The target is an ArsR family transcriptional regulator from Micrococcales.

Target sequence: MDESFDGAKIYRVLANDTRREILELLREPLKHFDNDKYLGYGLAIEGGICVQDIQRSLNISQSVASTYLKSMQDAGLLLSYRAGRWTYYRRDEKGIGAFSDWVRKTL

Starting binder, a nanobody numbered sequentially along its chain: EVQLVESGGGLVQPGGSLTLSCAASGFTSRILMMAWYRQAPGKKRELVAFIFSDGSTFYMDSVKGRFTISRDNAKNSVYLQMNSLRAEDTAVYYCAAFLRGSGGDSWGQGTLVTVSS

All structures and outcomes here are computed predictions, with no binding measurements behind them.

Is predicted binding lower or higher after S56K+R100Q+S102D? In the starting binder, Ser56 in CDR2 hydrogen-bonds to target Arg90. In CDR3, Arg100 grazes target Leu79 and Ser80, and Ser102 grazes target Arg82.

Higher, and this variant becomes the running best. Lys56 lightly touches target Glu46 and Arg90, Gln100 keeps the arginine's faint contacts, and Asp102 has no steady partner. These contacts do not explain the gain, and no single mutation can be credited.

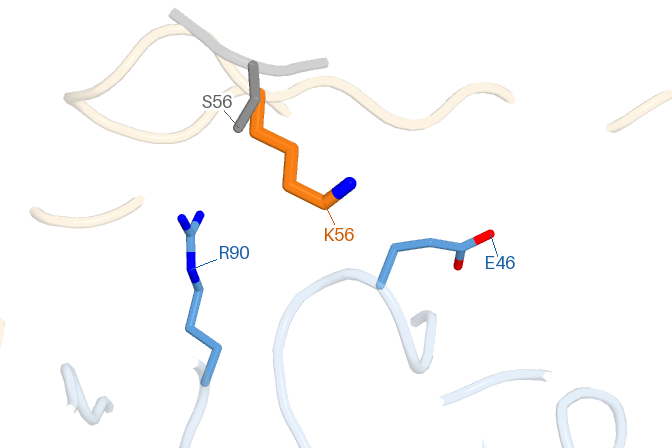
S56K is shown with target Glu46 and Arg90, with the old side chain gray, the new one orange and the target residues blue. Throughout, dashed lines are the polar contacts of just the one model drawn; only those that persist from model to model count as bonds in the text.

Does F58Y+G104E tend to improve or spoil modelled binding? Binder Phe58 in CDR2 rests on target Leu39, Ala44 and Glu46, while Gly104 in CDR3 just reaches target Arg82.

It tends to improve it, and both mutations are carried forward. Tyr58 stays on target Ala44 and Glu46, and Glu104 has no steady contact. Binder Phe52 gains target Tyr81, while binder Phe50 leaves Ala44. A ring with a hydroxyl may suit this partly polar patch, though the two mutations are not tested separately.

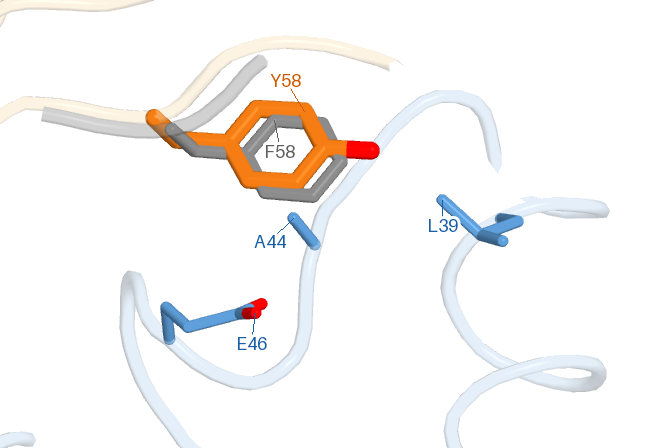
F58Y is shown with target Leu39, Ala44 and Glu46.

What is the likely effect of Q100H? Binder Gln100 only brushes Leu79 and Ser80 on a target strand.

Likely a loss in predicted binding, so Gln100 stays. His100 lies against target Gln73 and Leu79 and hydrogen-bonds to the Ser80 backbone. However, binder Gly101 loses its backbone bond to target Arg82, and binder Phe52 and Lys56 come off target Tyr81 and Glu46, respectively. The ring's local gains seem to cost more elsewhere.

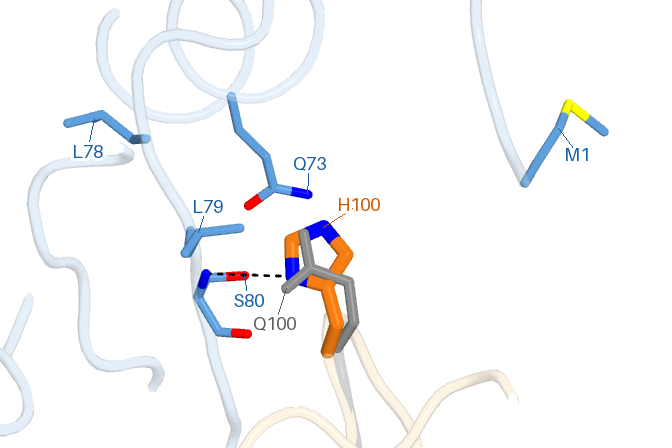
Q100H is shown with target Met1, Gln73, Leu78, Leu79 and Ser80.

Should Q100W be considered a downgrade from the running best? It replaces the same glutamine beside target Leu79 and Ser80.

Yes, a large predicted downgrade, and it is dropped. Trp100 only skims target Gln73 and Ser80. Binder Gly101 again loses its bond to target Arg82, and binder Lys56 sits near the like charge of target Arg90. A bulky ring here probably keeps CDR3 from lying properly along the target strand.

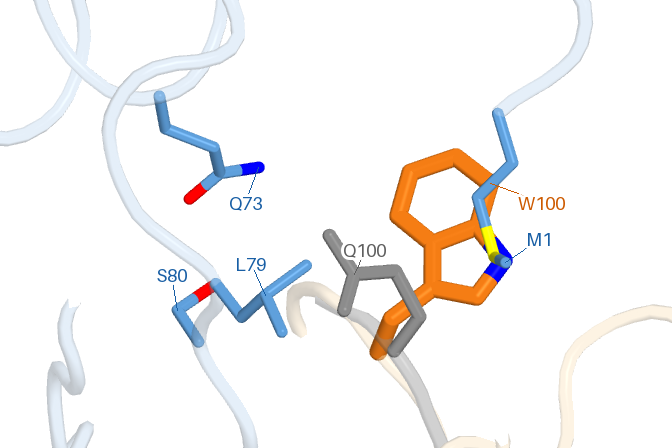
Q100W is shown with target Met1, Gln73, Leu79 and Ser80.

Is computed binding lower or higher after F50W? Binder Phe50 in CDR2 sits against Glu46 and Gly47 in a target helix.

Lower, so Phe50 stays. Trp50 keeps target Gly47 but trades Glu46 for Ala44, and binder Lys56 also loses Glu46. The larger ring may fit less neatly against this helix.

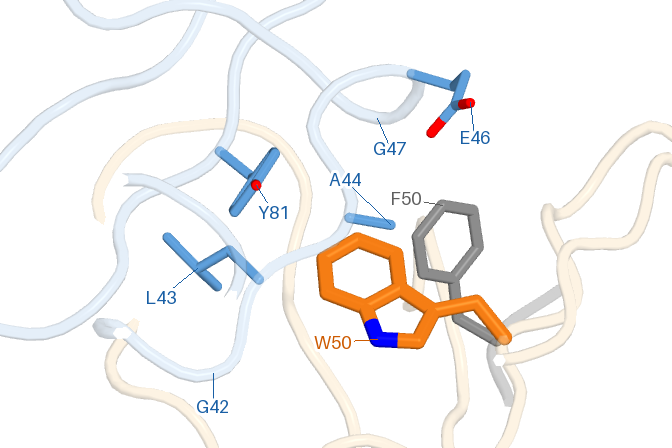
F50W is shown with target Gly42, Leu43, Ala44, Glu46, Gly47 and Tyr81.

Would F98M+G101A be expected to improve or spoil binding? In CDR3, Phe98 rests on target Tyr81 and Ala83, and the Gly101 backbone hydrogen-bonds to the backbones of target Ser80 and Arg82.

It is expected to spoil it badly, and neither mutation is kept. The prediction yields no reliable placement of the binder, so new contacts cannot be read. Losing a flat ring, crowding a close backbone pairing with a methyl group, or both could be responsible.

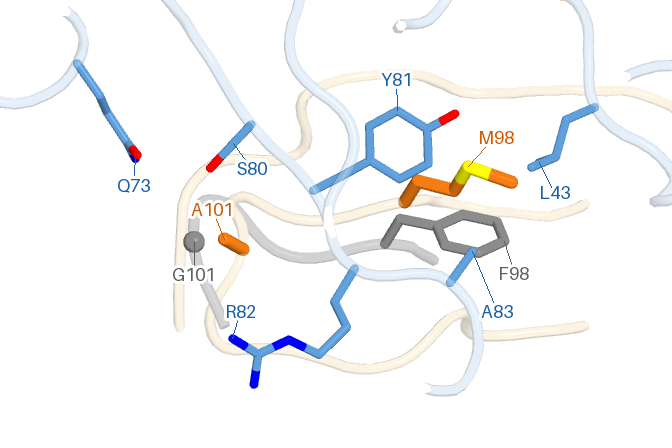
F98M+G101A is shown with target Leu43, Gln73, Ser80, Tyr81, Arg82 and Ala83.

What is S53D likely to do? Binder Ser53 in CDR2 has no steady contact with the target.

A gain in binding is predicted, and Asp53 joins the running best. It has no steady partner either, but binder Gln100 gains a hydrogen bond to the backbone of target Ser80. The effect may be indirect, through loop shape or overall charge; the contacts do not settle it.

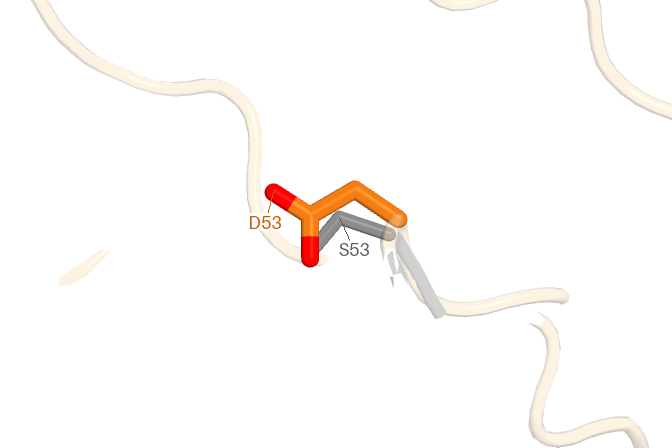
S53D is shown, with no target residue close enough to be drawn.

Is M33V+G101I+D102Q a downgrade from the running best? Binder Met33 in CDR1 lies on target Tyr81, Gly101 pairs with the backbones of target Ser80 and Arg82, and Asp102 now makes a backbone hydrogen bond to that arginine.

Yes, a large one in the prediction, and it is discarded. Val33 still meets target Tyr81 and Gln102 rests on Arg82, but Ile101 loses both backbone bonds. Binder Leu99 pairs with Arg82 instead, binder Gln100 loses its bond to target Ser80, and a salt bridge that the running best makes from Glu104 to target Arg82 disappears. The branched isoleucine plausibly shifts the loop, although its effect is not isolated.

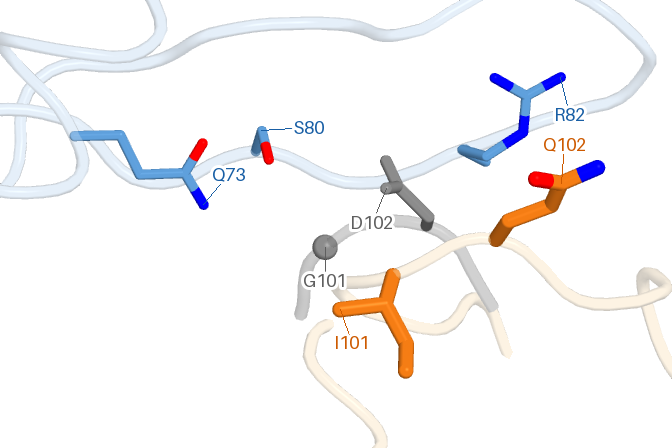
G101I+D102Q is shown with target Gln73, Ser80 and Arg82.

Does M33F leave predicted binding lower or higher? Binder Met33 lays its flexible side chain against target Tyr81.

Much lower, so Met33 stays. Phe33 still contacts Tyr81, but binder Phe52 no longer does. Binder Phe50 trades target Gly47 for Ala44, and binder Lys56 leaves target Glu46. A rigid ring probably crowds the side chains that share the tyrosine.

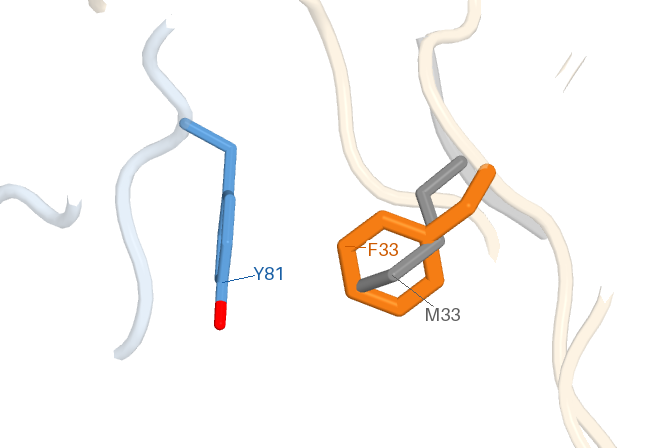
M33F is shown with target Tyr81.

Does D105Q tend to help or harm modelled binding? Binder Asp105 in CDR3 makes only glancing contact with target Arg82, Ala83 and Gly84.

It tends to harm it, and Asp105 is retained. Gln105 touches the same residues just as lightly, yet binder Phe98 loses target Ala83, and target Arg82 loses its bonds to binder Gly101 and Glu104. The negative charge may help hold the loop near that arginine without a salt bridge of its own.

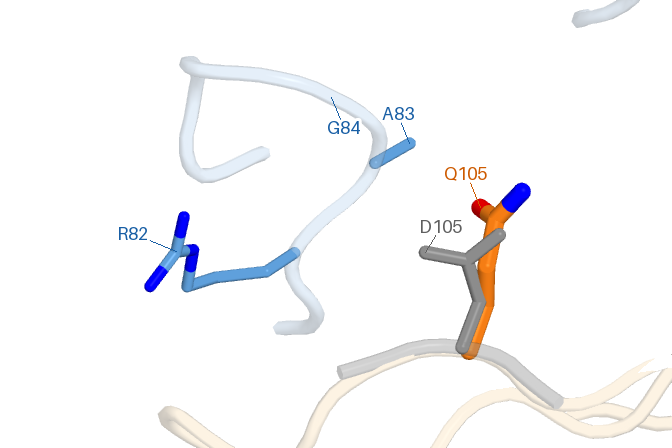
D105Q is shown with target Arg82, Ala83 and Gly84.

What is the likely effect of Y58L? The ring of binder Tyr58 covers target Ala44 and Glu46.

Likely a loss in computed binding, so Tyr58 stays. Leu58 hardly reaches either residue. Binder Phe50 moves from target Glu46 to Leu43 and Ala44, while binder Leu32 and Leu47 lose target Tyr81 and Leu43, respectively. Hydrophobicity alone seems insufficient here without the ring's reach and flat face.

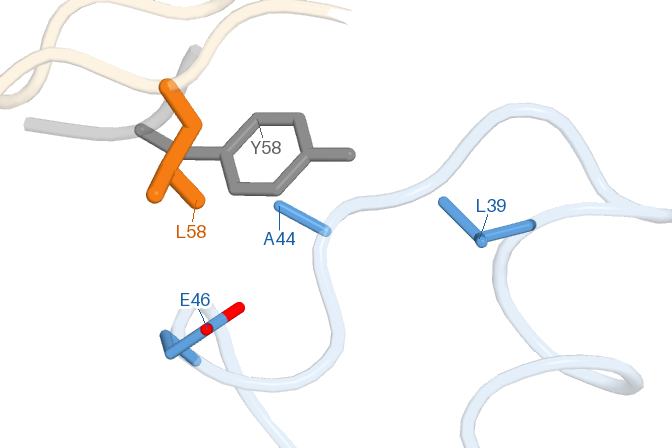
Y58L is shown with target Leu39, Ala44 and Glu46.

Should F50L+F98M+E104R count as a downgrade? Binder Phe50 lies on target Glu46 and Gly47, Phe98 lies on target Tyr81 and Ala83, and Glu104 forms a salt bridge with target Arg82.

Yes, a steep predicted downgrade, leaving the running best unchanged. Leu50 merely grazes target Ala44, and Met98 grazes target Leu43 and Tyr81. Arg104 loses the salt bridge and makes only faint contacts. Removing two rings and reversing a charge could each contribute, and a new salt bridge from binder Asp53 to target Arg90 does not compensate.

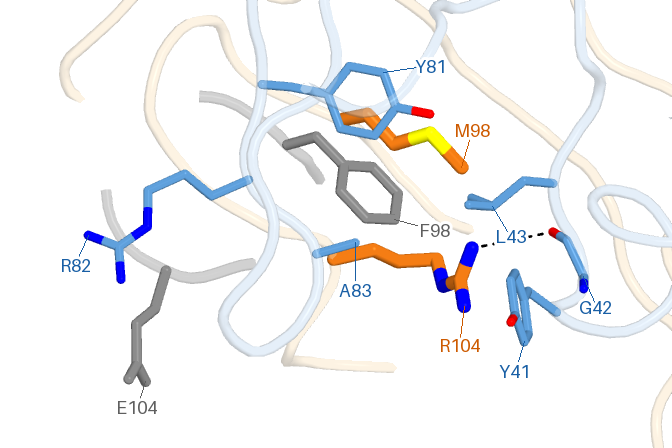
F98M+E104R is shown with target Tyr41, Gly42, Leu43, Tyr81, Arg82 and Ala83.

Is binding expected to be lower or higher after L32V? Binder Leu32 in CDR1 nestles against target Leu79 and Tyr81.

Lower, so Leu32 stays. Val32 only brushes target Ser80. Binder Gln100 and Gly101 lose their hydrogen bonds to that serine, binder Glu104 loses its salt bridge, and binder Asp54 nears the like charge of target Asp92. Valine appears too short to make the hydrophobic contact that helps seat the neighbouring loops.

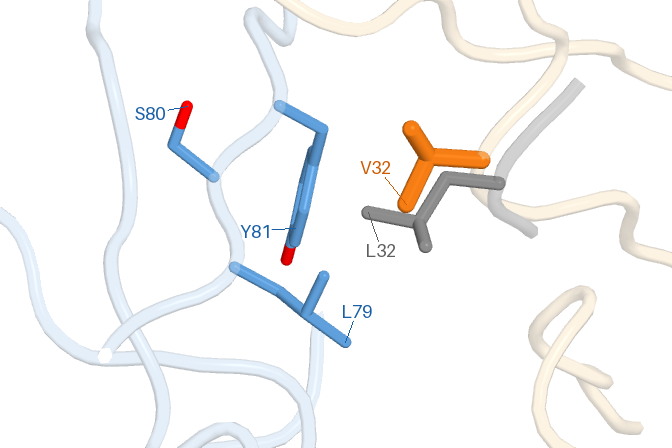
L32V is shown with target Leu79, Ser80 and Tyr81.

Does L32R+Y58L+F98K tend to improve or spoil predicted binding? Binder Leu32 contacts target Leu79 and Tyr81, Tyr58 contacts target Ala44 and Glu46, and Phe98 contacts target Tyr81 and Ala83.

It tends to spoil it severely, and the variant is set aside. The binder docks differently, with Arg32 touching target Leu79 and forming a salt bridge to target Asp92, close to the positive Lys94. Leu58 lands on target Leu43 and Tyr81, and Lys98 makes only light contacts. Charging two hydrophobic positions while removing the tyrosine ring probably undermines the original fit.

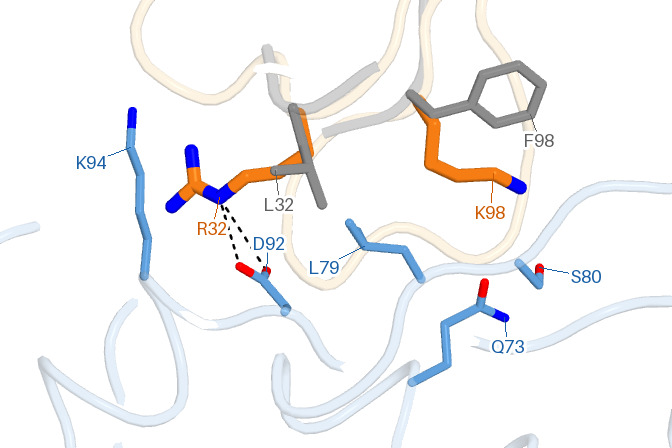
L32R+F98K is shown with target Gln73, Leu79, Ser80, Asp92 and Lys94, with the old binder laid onto the new pose.

What is Y58M+E104Y likely to do? Binder Tyr58 rests on target Ala44 and Glu46, and Glu104 pairs with the positive charge of target Arg82.

A loss in binding is predicted, and neither mutation is kept. Met58 holds only target Ala44, while Tyr104 just touches Arg82. Neighbouring contacts shift as they do with Y58L, suggesting that the missing ring at 58 matters again, though the lost salt bridge may also contribute.

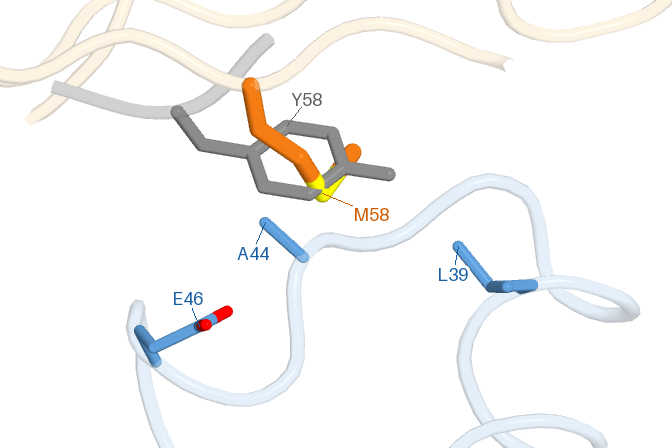
Y58M is shown with target Leu39, Ala44 and Glu46.

Would Y58E+Q100Y be a downgrade from the running best? Binder Tyr58 lies over target Ala44 and Glu46, and Gln100 hydrogen-bonds to the backbone of target Ser80.

Yes, a large computed downgrade, so it is dropped. Glu58 puts a negative charge beside target Glu46, and Tyr100 gives up the hydrogen bond while leaning on target Leu79. Binder Phe50 loses target Glu46 and Gly47, and binder Phe52 loses target Tyr81. Charge repulsion and another ring at 100 are both plausible causes.

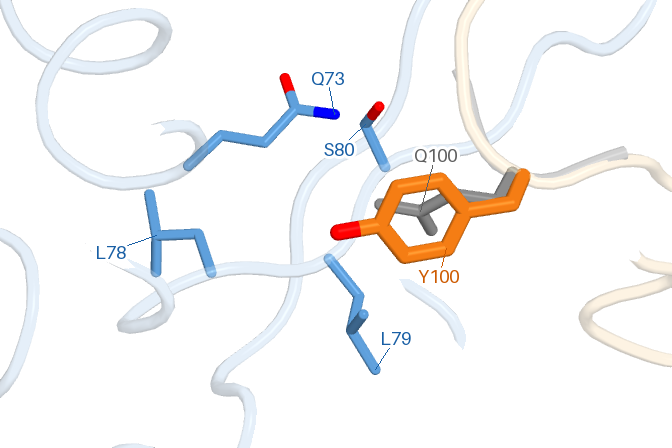
Q100Y is shown with target Gln73, Leu78, Leu79 and Ser80.

Is modelled binding lower or higher after F50M+G101K? Binder Phe50 sits on target Glu46 and Gly47, and Gly101 bonds to the backbones of target Ser80 and Arg82.

Lower, and the running best stands. Met50 only skims target Ala44. Lys101 reaches target Gln73 and keeps the Ser80 bond but loses the one to Arg82. The salt bridge with target Arg90 passes from binder Asp54 to Asp53. Looser helix contact and incomplete backbone pairing may both count.

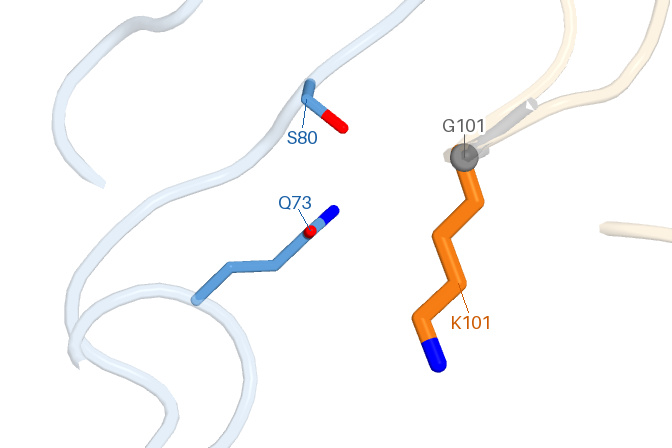
G101K is shown with target Gln73 and Ser80.

Would L32G+Y58N tend to improve or spoil binding? Binder Leu32 lies against target Leu79 and Tyr81, and Tyr58 against target Ala44 and Glu46.

It is predicted to spoil it greatly, and it is not kept. No dependable arrangement of the complex emerges. Shrinking two side chains that hold separate patches probably removes too much contact at once.

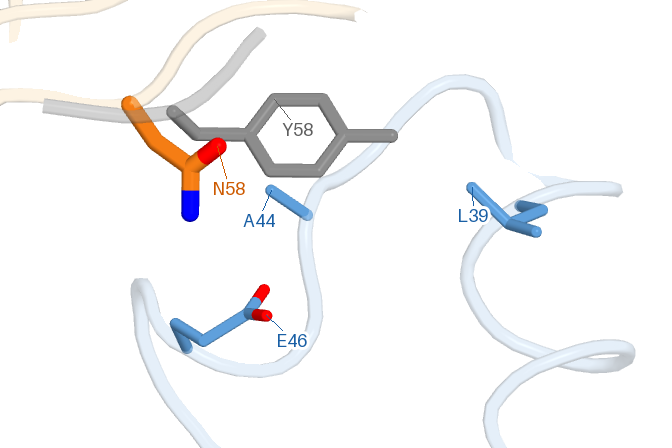
Y58N is shown with target Leu39, Ala44 and Glu46.

The best design overall carries S53D+S56K+F58Y+R100Q+S102D+G104E. It is predicted to bind far better than the starting nanobody, and its interface is modelled with confidence.

Final sequence: EVQLVESGGGLVQPGGSLTLSCAASGFTSRILMMAWYRQAPGKKRELVAFIFDDGKTYYMDSVKGRFTISRDNAKNSVYLQMNSLRAEDTAVYYCAAFLQGDGEDSWGQGTLVTVSS

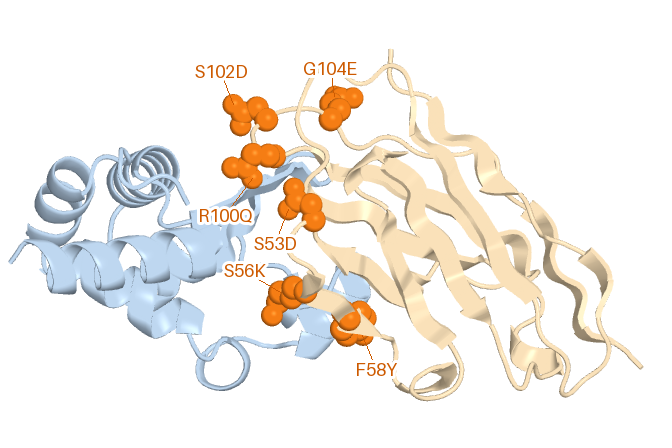
The whole final complex is shown with the target pale blue, the binder pale orange and the side chains that differ from the start as orange spheres.

The predictions favor a binder that surrounds target Tyr81 with well-fitted hydrophobic side chains: leucine at 32, flexible methionine at 33, and phenylalanine at 52 and 98. Over target Ala44, Glu46 and Gly47, they favor the single aromatic rings of binder Phe50 and Tyr58. Framework Tyr37 and Leu47 hold the target loop at Gly42 and Leu43, and binder Asp54 pairs with target Arg90, although these three residues and Phe52 are never varied.

Along target Ser80 to Arg82, the predictions favor a CDR3 that can approach closely enough for backbone hydrogen bonds, with glutamine at 100, glycine at 101 and acidic residues at 102, 104 and 105. In CDR2, Asp53 helps without a steady contact, and Lys56 ends up against target Glu46 and Arg90. The evidence for binder positions 56, 98, 101, 102 and 104 comes only from combined mutations.

The changes to avoid, by these predictions, are aromatic rings at binder positions 33 and 100, side chains at 101, shorter residues at 32, tryptophan at 50, and loss of the rings at 50, 58 or 98. Variants that put charge on the hydrophobic contacts or remove negative charge near target Arg82 also fare worse, and a new contact tends not to pay when it displaces established ones.